# Mutating a minibinder against a Rhodobacter capsulatus protein

The target is the uncharacterized 23.7 kDa protein from the puhA 5' region of Rhodobacter capsulatus. Its site is largely helical and hydrophobic, with scattered charges and adjoining loops.

Target sequence: MSDHDFDFEPQPGIPAPLPEGEEILWQGKPDMWMLARDAFKIRWMTGIMLFVAAWRTALYWHEEGARVALPTAAVLFLLMAAVVYGLMLLLAFAQARAAIYTITSARVILRIGAALQVTFTIPFTVIESMSLAKLGRKGFGTIALQNRSDMRLSYGVLWPHARPWHFRVPQAAFRCIPEAEKVARILSEAAQAKLNEPQVVAAPKAGAALAVAE

Starting 91-residue minibinder: DEKLEKYIVMPIIDFIFFVLGLFFLMEYDDIKEYIDDPEERKKELEELKEKYDKLDKEIFEFLDKITGGKYSKEFKEMYEIVKKIMKLMIQ

Structure prediction before any mutation:
């Protein structure tokens, strides 16, 4: 009962009901196949696998003939490589199905993790900058969020949902999402709107105006 | 019999270097795609090459040791091929 109250999600990817006045502007998931291509490098894996198999087969064929080379080189190597390839595809699909990215009027929420799900909440006030990396010609992209240094994130917990190559200061990222330019505009506009809100309520601002008039 | 052992051992060794090459490729592709500054990119690629050259050499030496030196020539040829490929990819 109490555990359900703390773990129940009113909507997918959101750990608790949103505060009054906060609304969801966009919600999405990484694309399964683009995540496999970008984060798990299945195109390069396939290419290397085929190259090594062909190279070894050719060497054995030259030395001993096709009858020996094909069973020893192709079967054993390809079986072992197929296990790695299958595990990588399985991980890519599991990560893509488990992840939900949410942009609200006040913050960014990432629910990630295939085996153990973790939710990161990043308010716009903590975000110093964002960057967009486009992936191919179909509008897919990765949007990285640079946080102020006082918000600590772990690259290992974030991966594959982190900006690649930024291990020392990990950046949370929306990996391999469709229409990334549109999402980046939504995020940028929401962040600007939140940062441009007066932080000082009219009553305190009125008090500050009295001080200035003095 | 020695020939049969070689035809079983060498594909296993190929697989080990395939896995190492896969990790190199994952980092290589990330550097090429996500680092836009050509000078920073080149610096990072050289560091990557040095990292994997050291790792590949350690694996080569370990495999040579546990096989009692029977396949030292074949292992060295494999190591040199992998090293040359990495150098070409980085330019």
């Amino acid at each position: 009962m109490s555990d359900h109250d703390f773990d129940f999600e009113p909507q997918p990817g959101i750990p608790a009901p949103l505060p009054e006045g906060e609304e969801i502007l966009w919600q999405g998931k990484p694309d399964m196949w683009m995540l496999a291509r970008d984060a798990f490098k299945i195109r390069w894996m396939t290419g290397i696998m085929l190259f090594v198999a062909a190279w070894r087969t050719a060497l054995y064929w030259h030395e001993e003939g096709a009858r020996v080379a094909l069973p020893t080189a192709a079967v054993l190597f390809l079986l072992m490589a197929a296990v790695v390839y299958g595990l990588m595809l399985l991980l890519a699909f599991a990560q893509a199905r488990a992840a939900i990215y949410t942009i609200t009027s006040a913050r960014v929420i990432l629910r990630i993790g295939a085996a153990l799900q973790v939710t990161f909440t990043i308010p716009f006030t903590v975000i110093e900058s964002m960057s967009l990396a486009k992936l191919g010609r179909k509008g897919f992209g990765t949007i990285a969020l640079q946080n102020r240094s006082d918000m600590r994130l772990s690259y290992g917990v974030l991966w594959p949902h982190a900006r690649p190559w930024h291990f020392r200061v990990p950046q949370a990222a929306f990996r391999c999402i469709p229409e990334a330019e549109k999402v980046a505009r939504i995020l940028s506009e929401a962040a600007q709107a939140k940062l441009n809100e007066p932080q000082v309520v009219a009553a305190p601002k009125a008090g500050a105006a009295l001080a200035v008039a003095e | 019999d020695e020939k049969l052992e070689k035809y079983i051992v060498m594909p296993i060794i190929d697989f080990i270097f395939f896995v190492l090459g896969l990790f190199f490729l994952m980092e290589y592709d990330d550097i090429k795609e996500y680092i836009d500054d050509p000078e920073e990119r080149k610096k990072e690629l050289e560091e990557l090459k040095e990292k994997y050259d050291k790792l590949d050499k350690e694996i080569f030496e370990f495999l040579d040791k546990i096989t009692g030196g029977k396949y030292s020539k074949e292992f060295k040829e494999m190591y040199e091929i992998v090293k040359k490929i990495m150098k070409l990819m980085i330019q």

Every structure and binding outcome here comes from a computer model, not a measurement. Each trial mutates the incumbent, the best design so far.

## Trial 1: Alanine in place of Ile8, tryptophan in place of Ile31, serine in place of Tyr34

Problem: What does resizing three side chains in binder helix 1 do?

Solution: The variant is predicted to bind more weakly. Originally, binder Ile31 meets target Trp165, and binder Tyr34 hydrogen-bonds to target Asp38. The mutant cannot be placed reliably, so the cause stays open.

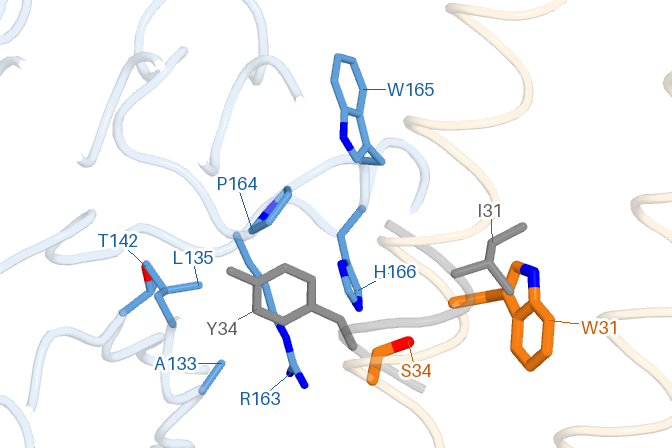
Serine in place of Tyr34 and tryptophan in place of Ile31 near target Pro164 and Trp165, with old side chains gray, new ones orange and target residues blue. Only one of the repeated predictions is pictured each time, with dashes for its possible hydrogen bonds; some don't hold up in repeat predictions, and the text doesn't count them.

## Trial 2: Serine in place of Pro11

Problem: Does removing a proline from helix 1 matter?

Solution: This design is predicted to bind more tightly and becomes the incumbent. Serine keeps the contact with target Leu76, while binder Phe18 gains target Val84. Proline lacks the backbone hydrogen that helices use for bonding, so replacing it may ease strain.

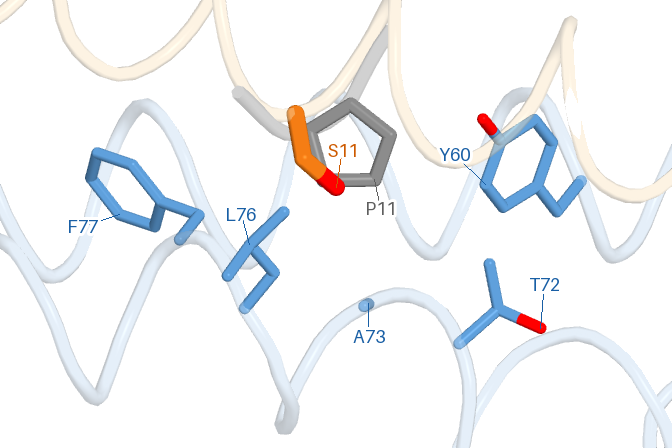
Serine in place of Pro11 near target Leu76 and Phe77.

## Trial 3: Phenylalanine in place of Ile8, leucine in place of Asp14, histidine in place of Glu27

Problem: How does a less acidic helix 1 fare?

Solution: The mutant is predicted to bind far more weakly. Leucine cannot reproduce binder Asp14's salt bridge to target Arg56. That is a plausible cause, but three mutations and an uncertain placement prevent attribution.

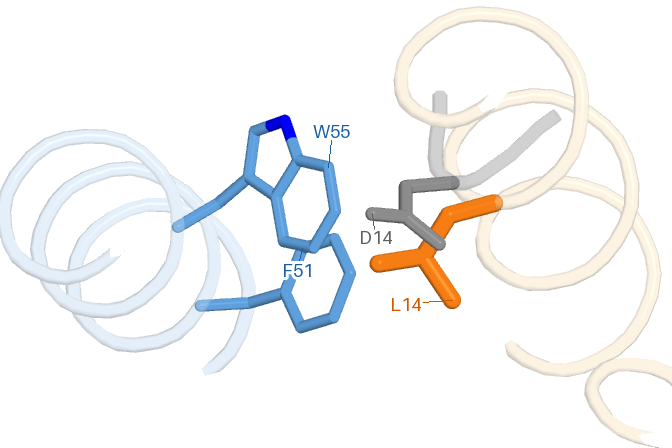
Leucine in place of Asp14 near target Phe51 and Trp55, with the old binder overlaid on the new pose.

## Trial 4: Arginine in place of Leu4, glutamate in place of Met10 and Tyr34

Problem: What follows from adding three charges to helix 1?

Solution: Much weaker binding is predicted, with no dependable bound arrangement. In the incumbent, binder Met10 rests on target Arg56, and binder Tyr34 on target Ala133 and Pro164. Glutamates may suit that packing poorly.

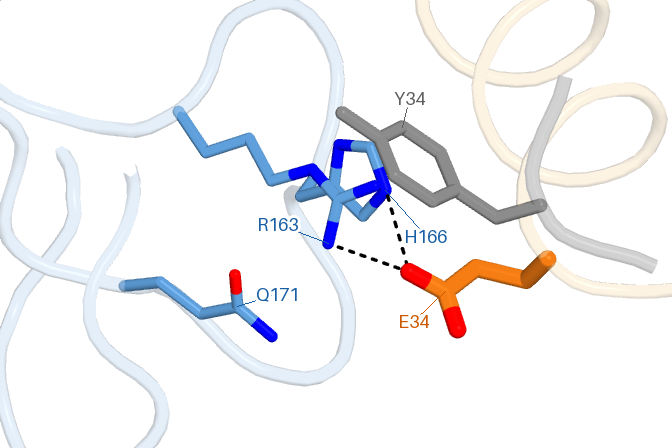
Glutamate in place of Tyr34 near target Arg163 and His166, with the old binder overlaid on the new pose.

## Trial 5: Tyrosine in place of Leu22 and Phe60, phenylalanine in place of Leu25

Problem: How do two new rings in helix 1 and a hydroxyl in helix 2 affect binding?

Solution: The variant is predicted to bind more tightly, and all three mutations carry forward. Binder Tyr22 keeps target Met45, exchanges Ile48 for Lys41, and hydrogen-bonds to the target's Phe40 backbone. Binder Phe25, like leucine, covers target Trp44 and Ile48. Binder Tyr60 makes no lasting contact, so the helix 1 pair seems the likelier cause, though neither is isolated.

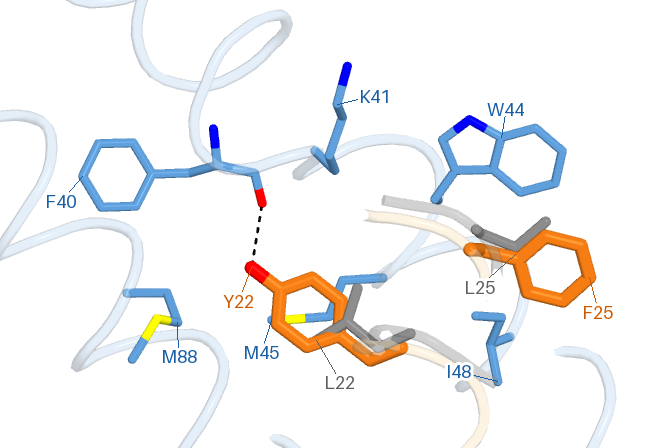
Tyrosine in place of Leu22 and phenylalanine in place of Leu25 near target Phe40, Trp44 and Met45.

## Trial 6: Phenylalanine in place of Tyr7, tryptophan in place of Tyr22, leucine in place of Ile81

Problem: Are these related side chains interchangeable in helices 1 and 3?

Solution: Together they are predicted to weaken binding. Without the hydroxyl, binder Phe7 loses the hydrogen bond to target Glu64, and it moves from target Tyr60 to Thr72. Binder Trp22 keeps the backbone bond but trades target Lys41 for Met88. Binder Leu81 shifts from target Trp55 to Phe51.

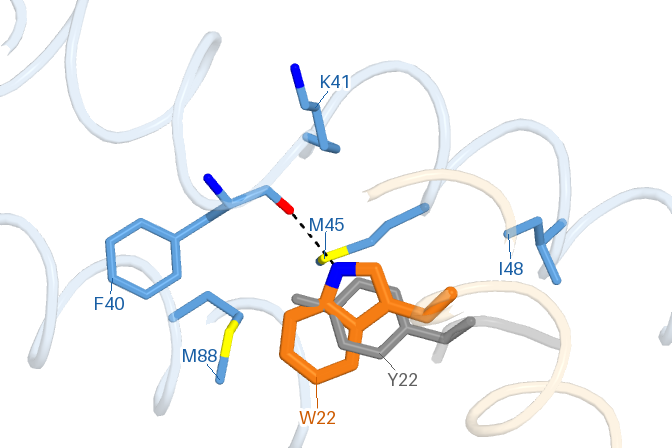
Tryptophan in place of Tyr22 near target Phe40, Met45 and Met88.

## Trial 7: Leucine in place of Ile81

Problem: What does the helix 3 mutation do alone?

Solution: Predicted binding is essentially unchanged, and the incumbent stays. Either isomer lies against target Trp55, suggesting that the previous loss involves binder position 7, 22 or both.

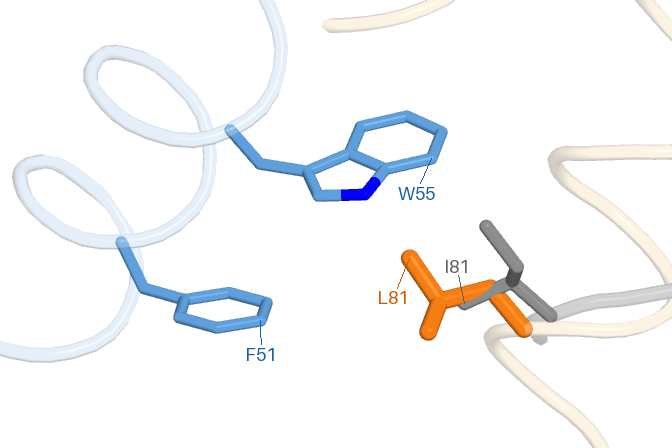
Leucine in place of Ile81 near target Phe51 and Trp55.

## Trial 8: Leucine in place of Phe15

Problem: How does a smaller hydrophobic residue fare midway along helix 1?

Solution: The design is predicted to bind more weakly. Leucine keeps target Met80 and Ala81 but touches Phe77 instead of Val84. The broader ring probably covers this nonpolar patch better.

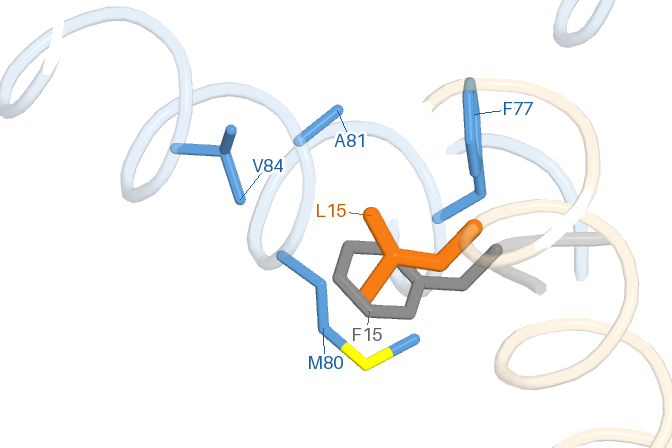
Leucine in place of Phe15 near target Met80, Ala81 and Val84.

## Trial 9: Phenylalanine in place of Tyr34

Problem: Does one hydroxyl at the end of helix 1 matter?

Solution: Without it, the binder is predicted to bind far more weakly. The hydrogen bond to target Asp38 disappears, and the ring leaves target Pro164 for Thr142 and Ala144. The binder shifts and its Tyr7 loses the bond to target Glu64, so the hydroxyl may help position this incumbent.

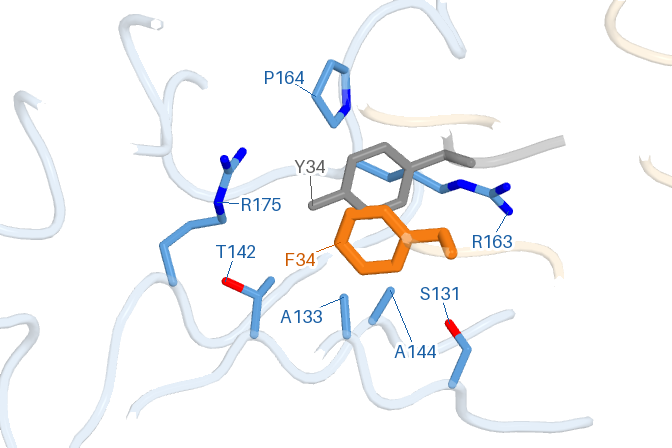
Phenylalanine in place of Tyr34 near target Ala133, Thr142 and Pro164.

## Trial 10: Aspartate in place of Ser11, phenylalanine in place of Tyr34, serine in place of Glu77

Problem: What happens when that mutation accompanies others in helices 1 and 3?

Solution: The combination is predicted to bind more tightly and becomes the incumbent. Binder Asp11 keeps serine's packing and adds hydrogen bonds to the backbone of target Val75, Leu76 and Phe77. These begin a helix, where exposed amide groups suit a carboxylate. Binder Phe34 now stays on target Ala133 and Pro164, while binder Ser77 has no persistent contact. The new bonds may make the hydroxyl dispensable, though aspartate is not tested alone.

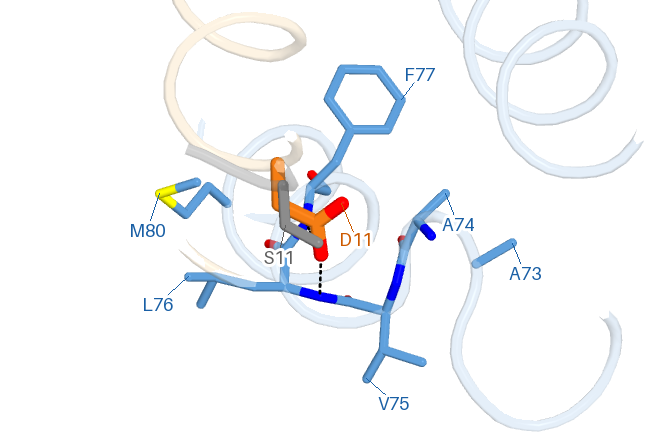
Aspartate in place of Ser11 near target Val75, Leu76 and Phe77.

## Trial 11: Phenylalanine in place of Asp14, valine in place of Tyr22, leucine in place of Phe25

Problem: How does a less polar face on helix 1 perform?

Solution: It is predicted to bind much more weakly, and its placement is unreliable. The new side chains can form neither the salt bridge to target Arg56 nor the bond to target Phe40, which may explain the drop.

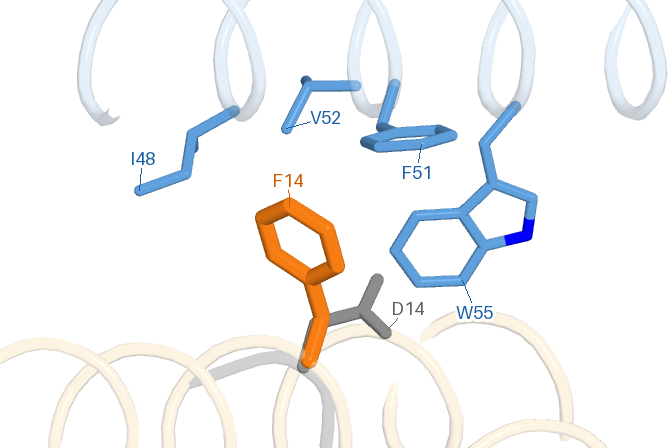
Phenylalanine in place of Asp14 near target Val52 and Trp55, with the old binder overlaid on the new pose.

## Trial 12: Tyrosine in place of Glu27, glutamine in place of Glu33 and Met78

Problem: What do neutral polar residues in helices 1 and 3 change?

Solution: Predicted binding holds about level, so none is kept. Binder Gln33 removes a like-charge pairing with target Asp38, binder Gln78 hydrogen-bonds to target Arg56, and binder Tyr27 retains target Trp165. Losses elsewhere, including binder Asp29's contact with target Trp44, may offset the gains.

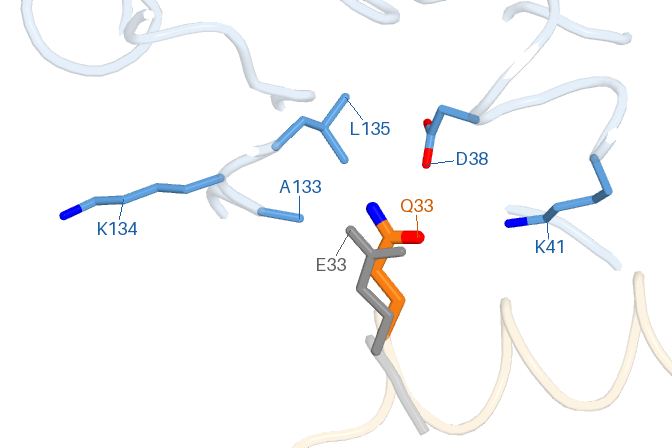
Glutamine in place of Glu33 near target Asp38 and Ala133.

## Trial 13: Tyrosine in place of Phe18

Problem: What does a hydroxyl do at the center of helix 1?

Solution: Weaker binding is predicted. The ring keeps its hydrophobic target neighbors, Met45, Ile48, Met49, Phe77 and Ala81, which probably accommodate a hydroxyl poorly. Binder Asp11 also loses its bonds to target Val75 and Phe77.

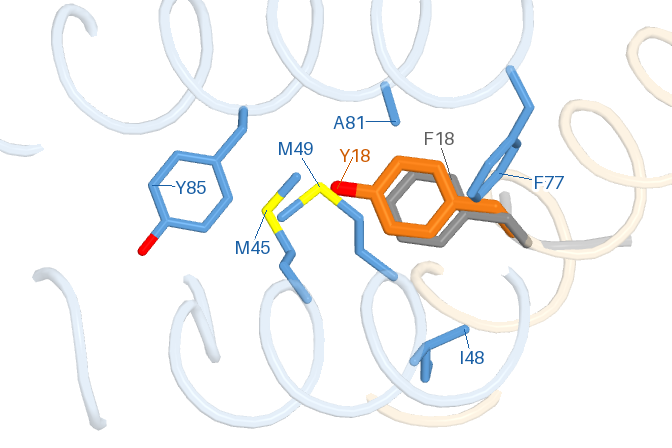
Tyrosine in place of Phe18 near target Met45, Met49 and Phe77.

## Trial 14: Valine in place of Ile31

Problem: Does trimming one carbon late in helix 1 matter?

Solution: The variant is predicted to bind about as tightly, and the incumbent remains. Valine still reaches target Trp165, so the extra carbon seems unnecessary.

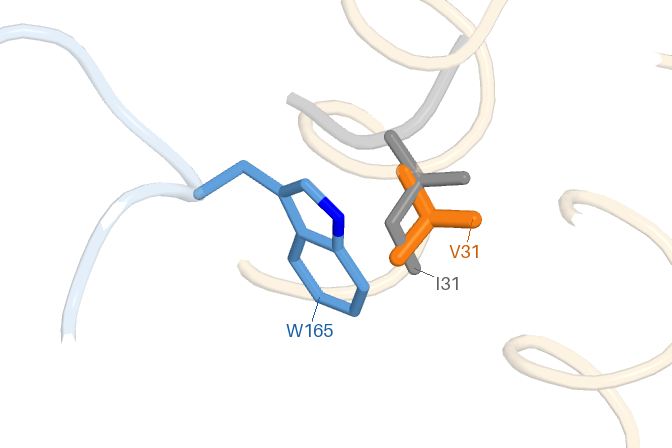
Valine in place of Ile31 near target Trp165.

## Trial 15: Methionine in place of Phe18

Problem: How does a flexible chain compare with the central ring?

Solution: This mutant is predicted to bind far more weakly. Methionine keeps most neighbors but exchanges target Phe77 for Val84, and binder Tyr7 loses its bond to target Glu64. Alongside the tyrosine result, this suggests a preference for a rigid, wholly nonpolar ring.

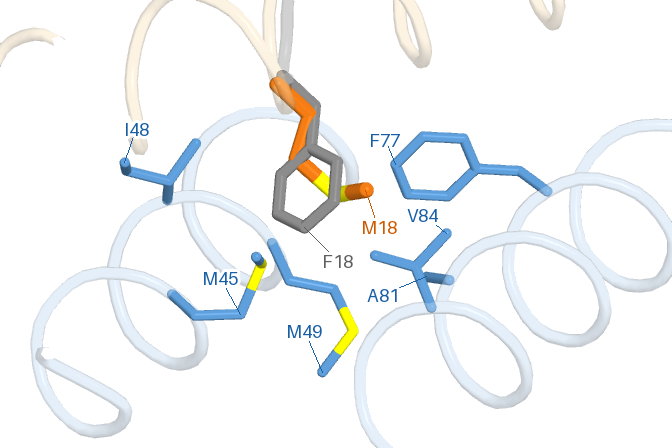
Methionine in place of Phe18 near target Phe77 and Val84.

## Trial 16: Leucine in place of Phe15, tryptophan in place of Tyr22, glutamate in place of Asp29

Problem: How do three conservative helix 1 mutations combine?

Solution: The result is predicted to bind much more weakly. Binder Leu15 loses target Phe77, and binder Trp22 exchanges target Lys41 for Tyr85. The longer binder Glu29 loses target Trp44 and the salt bridge to target Lys41. Leucine alone is unfavorable in trial 8, but all three may contribute.

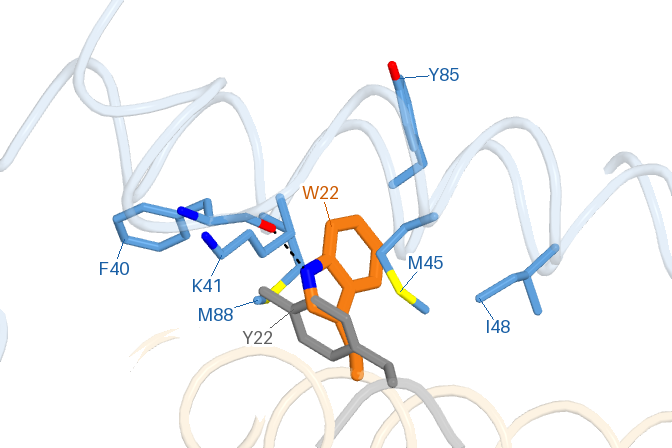
Tryptophan in place of Tyr22 near target Phe40, Lys41 and Tyr85.

## The final design and the target's preferences

The best design comes from trial 10: DEKLEKYIVMDIIDFIFFVLGYFFFMEYDDIKEFIDDPEERKKELEELKEKYDKLDKEIYEFLDKITGGKYSKEFKSMYEIVKKIMKLMIQ

It differs from the start at Asp11, Tyr22, Phe25, Phe34, Tyr60 and Ser77. It is predicted to bind far more tightly than the starting design, with moderate confidence in the modelled interface.

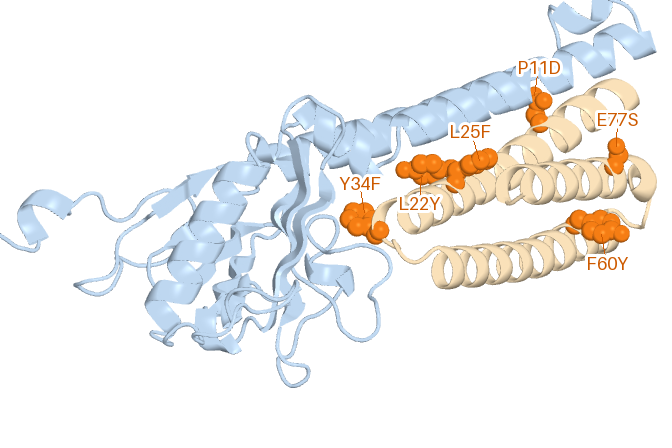
The final complex, with the target pale blue, the binder pale orange and mutated side chains as orange spheres.

The predictions favor an interface carried by binder helix 1, with phenylalanines at 15 and 18 against the target's hydrophobic helices. Nonpolar residues at binder positions 25, 31 and 81 cover target Trp44, Trp165 and Trp55 respectively, and the latter two positions tolerate close aliphatic relatives.

Around this core, the favored designs pair binder Asp11 and Tyr22 with the target backbone, and binder Tyr7, Asp14 and Asp29 with target Glu64, Arg56 and Lys41 respectively, though this evidence comes from combined mutations. The predictions disfavor proline at binder position 11, leucine at 15, tyrosine or methionine at 18, and combinations that remove either salt bridge. Phenylalanine at 34 is favored only alongside binder Asp11 and Ser77.